Interviewer: The target is competence protein TfoX from an Acidobacteriota bacterium: MASNEKLESLPNVGRVIAAKLRKIGIGSVSQFRERDPYEVFEQMRAEVDPDLCRCALASIVGAHYGVKWHKITAESAREYERRHPGFVWGKC

The starting binder is an antibody Fv: VH: EVKLLESGGGLVQPGGSLKLSCAASGFTFRSYWMNWVRQAPGKGLEWIGEIDPKGSSTNYTPSLKDKFIISRDNAKNTLYLQMIKVRSEDTALYYCVREGFPDGDYHSWGQGTLVTVSA VL: QAVVTQESALTTSPGETVTLTCRSSTGAVTEDGGGNWVQEKPDHLFTGLIGGISNRAPGVPARFSGSLIGDKAALTITGAQTEDEAIYFCALIINNLWVFGGGTKLTVL

In silico complex, binder last:
């Protein structure tokens, strides 16, 4: 049964990130949890905000796994770089 | 509009205890790490500690961990600070702080509640 | 134990550019370091200015910018105004703990 909880109930996710998730068709906690967070971030960069940085990735990956974004920034950035050889991070 | 309203401060004697509250509104309380910060008279800011969104994990400045207990009630949108065996150096304004996120969210501060420890 | 160091005081004039810095005793400040800036005005009015190194809070004037400069977090006020006279605290995450600097008193004459 799909969750009716608002995106803002996810850890690390406030009004700004939630609005961007909605723009790519993710409007609920259930829809968010069904997706690979690295693919969600890639789609957000491609369709909504190409300036999203490694800290925004950490927020999304951390929201998926229930981890505070500060703790996962380096690990999530390395994983994204592995998936996208040659990718270069913008400034936060 | 994000609102954080601390309460429960006042005069307390050394060795006493006191429980502060912070009523939160205008945001999804259960999705945020919440913090307590204090400012003693004439001093800077001191981070006391934090509690995760579920209320299952706390983290404190090491020198303060035996002096305070942070808890939360997500059903009531309320953050708590239990002060234990207070000393005169615990006299301060105590602030409830919602921790921000990197994409445009910011730390939101309450107005503070004053705790005065006087013999 | 980690210490976060800020200039104790800086004086500037209206229209000038001033930069406040925030240094960690444990090493270089990185993007993972939190890099938050908060303004204190009388009486004990705290306003978050910058989160995540460079993200301005809604309603914060564009003259405020956050960055990494070398191994430090920095707050730059481009074209300081008299109402910018305040105390500015930075906060860094060091070993999973928030640590505040001592605050910089900015005087605008």
């Amino acid at each position: 049964m799909a969750s009716n909880e608002k995106l803002e109930s996810l850890p690390n996710v406030g009004r700004v990130i939630a609005a961007k998730l909605r723009k790519i068709g993710i409007g609920s906690v259930s829809q968010f949890r069904e997706r690979d967070p690295y693919e969600v971030f890639e789609q957000m960069r491609a369709e909504v905000d190409p300036d999203l940085c490694r800290c925004a990735l950490a927020s999304i990956v951390g929201a998926h796994y229930g981890v505070k974004w500060h703790k996962i920034t380096a690990e999530s950035a390395r994983e994204y770089e592995r998936r996208h050889p040659g990718f270069v991070w913008g400034k936060c | 509009e994000v609102k954080l309203l601390e309460s429960g401060g006042g005069l307390v004697q050394p060795g006493g205890s006191l429980k502060l509250s912070c009523a939160a509104s205008g945001f999804t309380f259960r999705s945020y790490w919440m913090n307590w910060v204090r400012q003693a008279p004439g001093k800077g800011l001191e981070w006391i500690g934090e509690i995760d969104p579920k209320g299952s994990s706390t983290n404190y400045t090491p020198s303060l961990k035996d002096k305070f207990i942070i808890s939360r009630d997500n059903a009531k949108n309320t953050l708590y600070l239990q002060m234990i065996k207070v000393r005169s150096e615990d006299t301060a304004l105590y602030y409830c702080v919602r921790e921000g996120f990197p994409d445009g969210d910011y730390h939101s501060w309450g107005q503070g509640t004053l705790v005065t420890v006087s013999a | 134990q980690a210490v976060v160091t800020q200039e104790s005081a800086l004086t500037t004039s209206p229209g000038e550019t001033v930069t406040l810095t925030c240094r960690s005793s444990t090493g270089a400040v990185t993007e993972d370091g939190g890099g938050n800036w908060v303004q204190e005005k009388p009486d004990h009015l705290f306003t978050g200015l910058i989160g995540g190194i460079s993200n301005r809070a809604p309603g914060v004037p564009a003259r405020f910018s956050g960055s990494l400069i070398g191994d430090k977090a920095a707050l730059t006020i481009t074209g300081a105004q008299t109402e910018d006279e305040a105390i500015y605290f930075c906060a860094l995450i060091i070993n999973n703990l928030w640590v505040f600097g001592g605050g910089t008193k900015l005087t605008v004459l």

Where do they meet?

Designer: I number each chain sequentially and mark binder residues HC for heavy chain or LC for light chain; unmarked residues are the target's. HC CDR1 lies against Glu8, Ser9 and Pro11, while HC CDR3 covers the Asn12 to Gly14 loop, helical Val16 and Ile17, and Trp69. HC acids pair with Lys68, and the LC meets Arg54, His70 and Cys92. All structures and outcomes here are computed, with no measured affinities behind them.

Interviewer: The first round combines LC D32I and LC N96W. What happens?

Designer: LC Asp32 forms a salt bridge with Arg54 and touches Thr73; LC Asn96 grazes Lys71. The predicted effect is strongly negative. No reliable pose emerges. Isoleucine cannot pair with arginine, a plausible cost, but the bulky tryptophan may contribute.

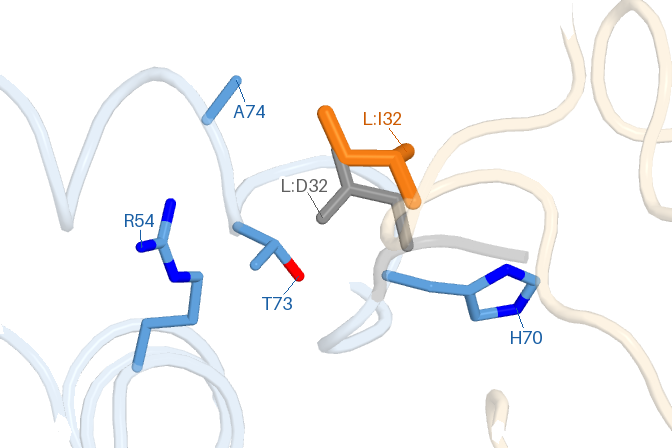
LC D32I is shown with the old side chain gray, the new one orange, and target Arg54, His70 and Thr73 blue. Only one of the repeated predictions is pictured each time, with dashes for its possible hydrogen bonds; the text goes by what most predictions agree on, which may be fewer bonds.

Interviewer: What about HC F101G with LC E31D?

Designer: HC Phe101 rests on Asn12, Val13 and Gly14, and LC Glu31 pairs with Arg54. Together the edits are predicted to be very damaging. The pose is uncertain. Glycine removes the ring and aspartate shortens the acid's reach, so either could be responsible.

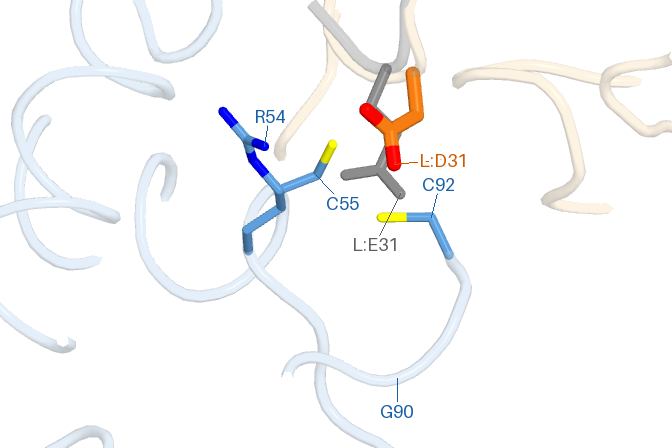
LC E31D is overlaid on the earlier pose near Arg54 and Cys92.

Interviewer: And HC R30L with LC D32L?

Designer: HC Arg30 only brushes Glu5 and Ser9, whereas LC Asp32 engages Arg54 and Thr73. The predicted effect is negative. The new contacts are unclear, though losing the acid beside Arg54 is again a suspect.

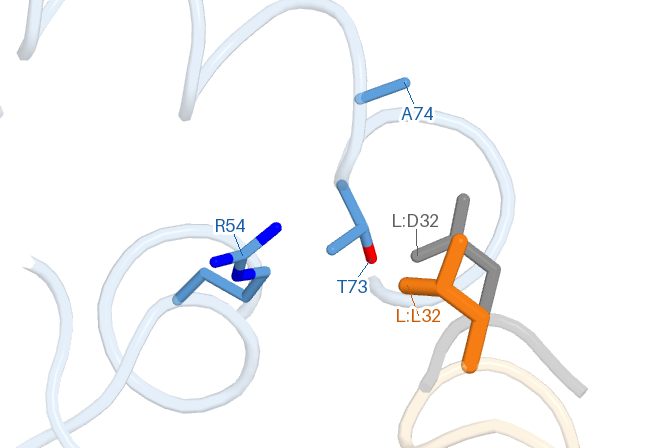
LC D32L appears beside Arg54 and Thr73.

Interviewer: How does LC D32E fare?

Designer: It replaces that same partner of Arg54 and Thr73, and is predicted to be tolerated, leaving the current lead unchanged. Glutamate keeps both contacts and adds a backbone hydrogen bond with His70. Retaining the charge probably preserves the pairing.

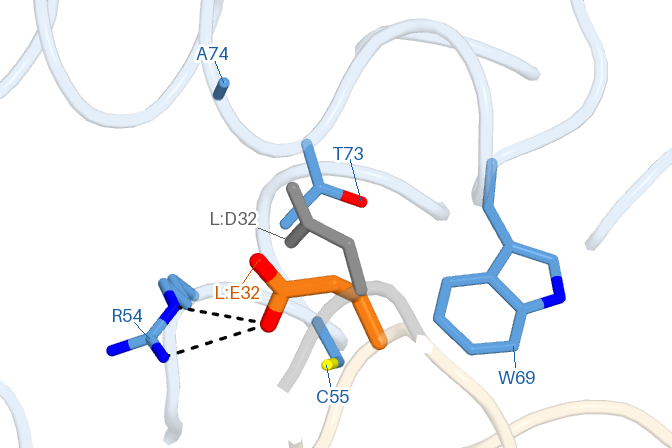
LC D32E is drawn with Arg54, Trp69 and Thr73.

Interviewer: What does HC D105S do?

Designer: HC Asp105, in CDR3, makes only glancing contact with Gly14 and Arg15. Serine is predicted to be damaging. There is no dependable pose, and such faint contacts don't explain the loss.

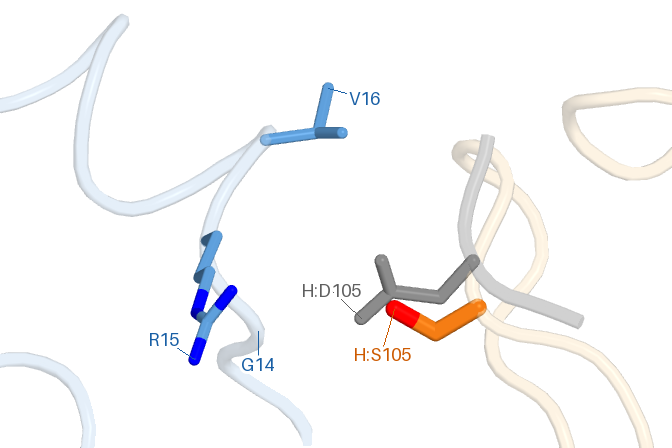
HC D105S is shown near Gly14, Arg15 and Val16.

Interviewer: Next come HC E99N and HC F101Y.

Designer: HC Glu99 forms a salt bridge with Lys68, and HC Phe101 covers the Asn12 loop. Their replacement has a negative predicted effect, with no trustworthy pose. Asparagine gives up the charge, while tyrosine adds a hydroxyl that may fit poorly; this round cannot separate them.

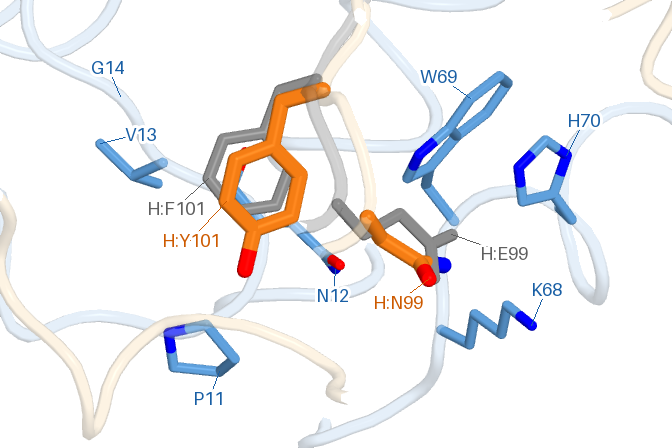
HC F101Y and HC E99N appear with Asn12, Val13, Gly14 and Lys68.

Interviewer: What about LC N96Q?

Designer: LC Asn96, in CDR3, scarcely reaches Lys71. The predicted effect is neutral, so the edit isn't kept. The longer glutamine does lie against Lys71, but touching a flexible lysine may be worth little.

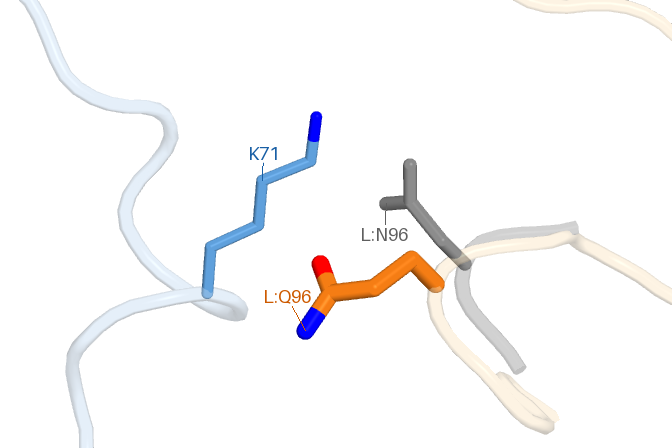
LC N96Q is drawn beside Lys71.

Interviewer: And HC R30F together with HC D103S?

Designer: HC Arg30 skims Glu5 and Ser9, and HC Asp103 sits against Val16 and Ile17. This pair is predicted to be severely damaging. Without a credible pose, I can only suggest that serine covers too little or that phenylalanine suits the polar edge badly.

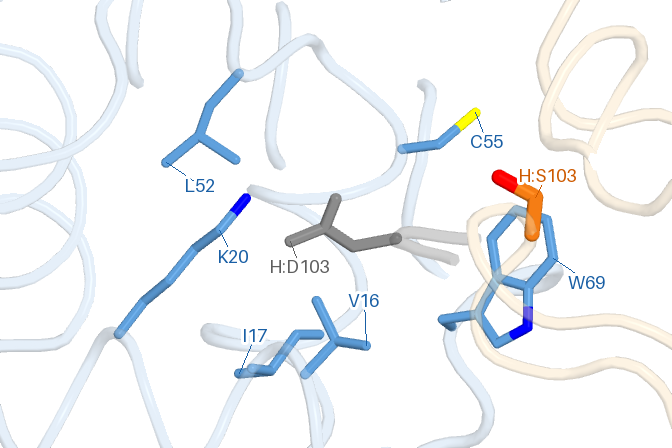
HC D103S is overlaid on the earlier pose near Val16, Ile17 and Leu52.

Interviewer: What happens with HC E99A?

Designer: HC Glu99 both leans on Lys68 and pairs with its charge. The predicted effect is strongly negative, and the binder's placement becomes uncertain. As a single edit, it shows that this glutamate matters, probably through the salt bridge.

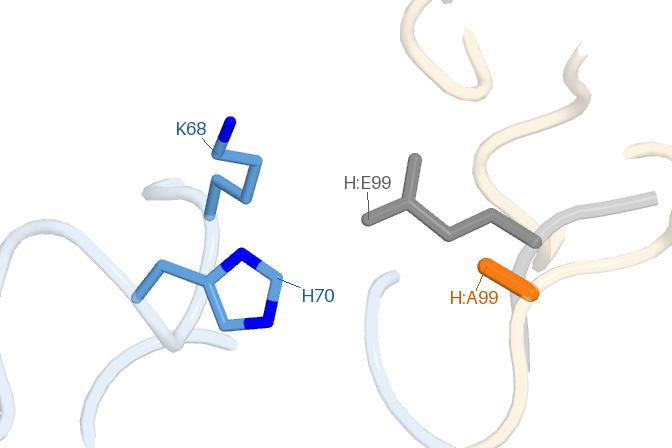
HC E99A is shown with Lys68 and His70.

Interviewer: How about HC D103E with LC I93K?

Designer: HC Asp103 touches Val16 and Ile17; LC Ile93 touches His70. The combination is predicted to be damaging. Its contacts can't be assigned, but the new lysine may be repelled by Lys68, or the longer acid may fit badly among hydrophobic residues.

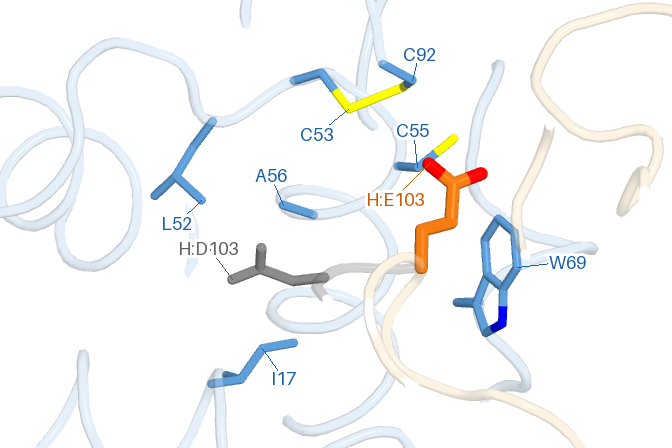
HC D103E is overlaid on the earlier pose near Ile17, Leu52 and Cys55.

Interviewer: And HC S31T with HC F101Y?

Designer: HC Ser31 hydrogen-bonds to the Glu8 backbone and touches Ser9, while HC Phe101 lies along the Asn12 loop. The predicted effect is negative, with no convincing pose. Both rounds containing this tyrosine lose ground, which casts suspicion on it, but threonine's extra methyl could also disturb the hydrogen bond.

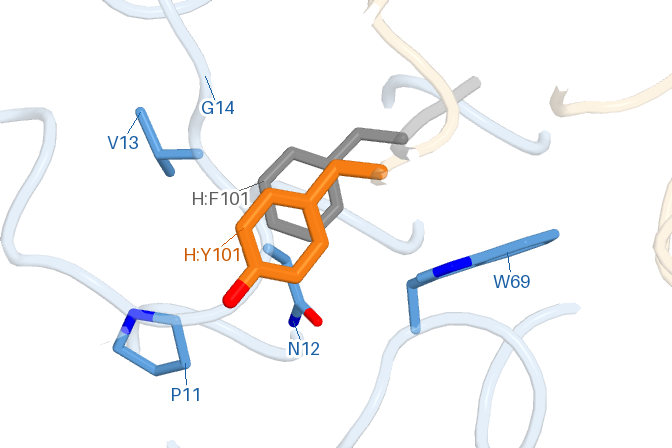
HC F101Y appears beside Asn12, Val13 and Gly14.

Interviewer: What does HC D103L do?

Designer: The aspartate there rests against Val16 and Ile17. Leucine is predicted to be tolerated, and the current lead remains the starting design. It keeps those contacts and reaches Leu52 and Ala56. A nonpolar side chain seems to suit this patch, yet the extra contact brings no clear gain.

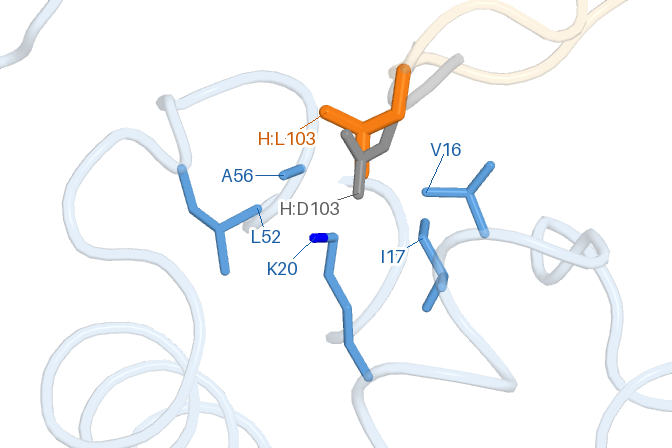
HC D103L is drawn among Val16, Ile17, Leu52 and Ala56.

Interviewer: What about LC I93Y?

Designer: LC Ile93, in CDR3, contacts His70. Tyrosine is predicted to be advantageous, and this becomes the current lead. It touches both Lys68 and His70, and elsewhere LC Glu31 gains contact with Cys92. The broad ring probably spans the two side chains better than isoleucine can.

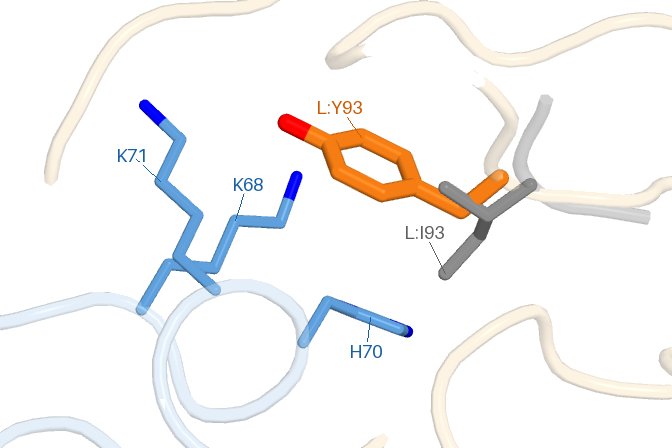
LC I93Y is shown with Lys68, His70 and Lys71.

Interviewer: Next come HC G104D and LC D32E.

Designer: HC Gly104 hardly meets Val16. In the current lead, LC Asp32 touches His70 and Thr73 but lacks its Arg54 salt bridge. The predicted effect is strongly positive, and both edits are carried forward.

HC Asp104 hydrogen-bonds to the backbone of Gly14, Arg15, Val16 and Ile17, while LC Glu32 restores the Arg54 bridge and still touches Thr73. A helix's first turn has unpaired backbone NH groups, so the aspartate probably caps it. That may be the larger contribution, since LC D32E alone is neutral in the starting design, but the background differs and neither edit earns sole credit.

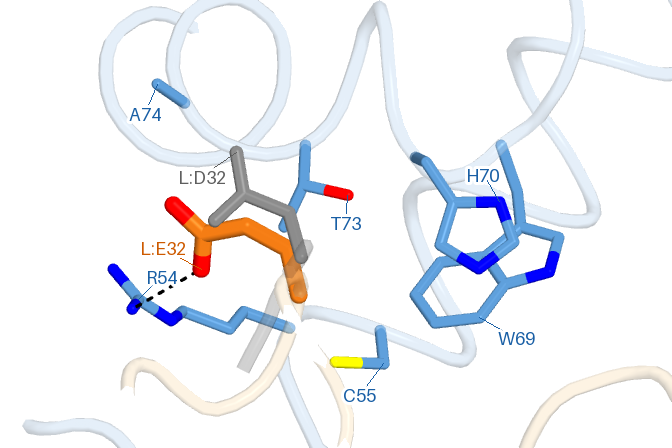
LC D32E appears with Arg54, His70 and Thr73.

Interviewer: And HC D104I with LC Y93R?

Designer: HC Asp104 holds the backbone from Gly14 to Ile17, and LC Tyr93 spans Lys68 and His70. Replacing them is predicted to be highly damaging, so the current lead stands. Isoleucine touches only Val16 and loses the hydrogen bonds. Arginine keeps His70 but brings a positive charge close to Lys68. Both changes plausibly hurt.

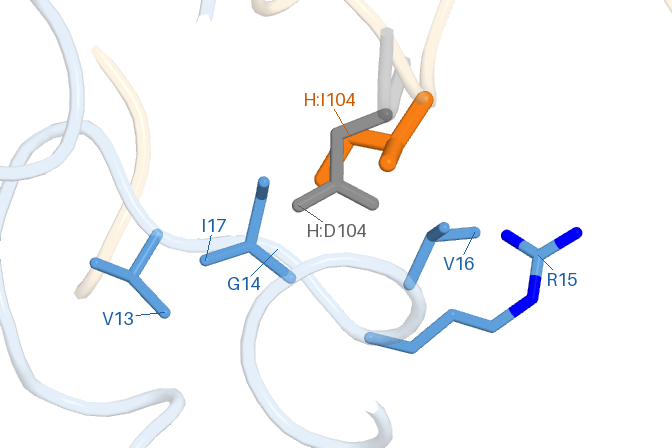
HC D104I is drawn beside Gly14, Arg15, Val16 and Ile17.

Interviewer: Which design is best overall?

Designer: The one carrying HC G104D, LC D32E and LC I93Y. It is predicted to be far better than the start, with moderate confidence in the modelled interface. Its sequence is: VH: EVKLLESGGGLVQPGGSLKLSCAASGFTFRSYWMNWVRQAPGKGLEWIGEIDPKGSSTNYTPSLKDKFIISRDNAKNTLYLQMIKVRSEDTALYYCVREGFPDDDYHSWGQGTLVTVSA VL: QAVVTQESALTTSPGETVTLTCRSSTGAVTEEGGGNWVQEKPDHLFTGLIGGISNRAPGVPARFSGSLIGDKAALTITGAQTEDEAIYFCALYINNLWVFGGGTKLTVL

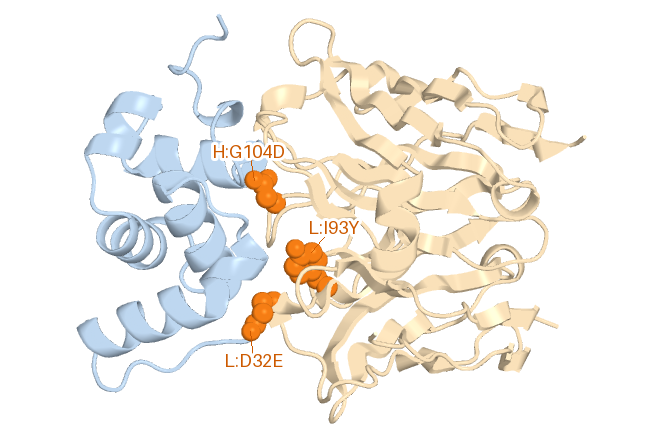
The final complex shows the target in pale blue and the binder in pale orange, with side chains changed from the start as orange spheres.

Interviewer: So what does this target want from a binder?

Designer: The predictions favor well-placed acids: HC Asp104 at the Gly14 to Ile17 backbone, HC Glu99 and HC Glu50 at Lys68, and LC Glu31 and LC Glu32 at Arg54. They also favor an aromatic ring, LC Tyr93, across Lys68 and His70. HC Phe101 on the Asn12 loop and HC Ser31 at Glu8 look worth keeping, though they change only in pairs. HC Trp33, HC Pro102 and LC Trp98 provide further packing, but like HC Glu50 they go untested.

The predictions argue against removing those acids or HC Asp105, making LC position 32 hydrophobic, or placing positive charge near Lys68. Leucine at HC position 103 and glutamine at LC position 96 are tolerated, but added contact alone does not ensure better predicted binding.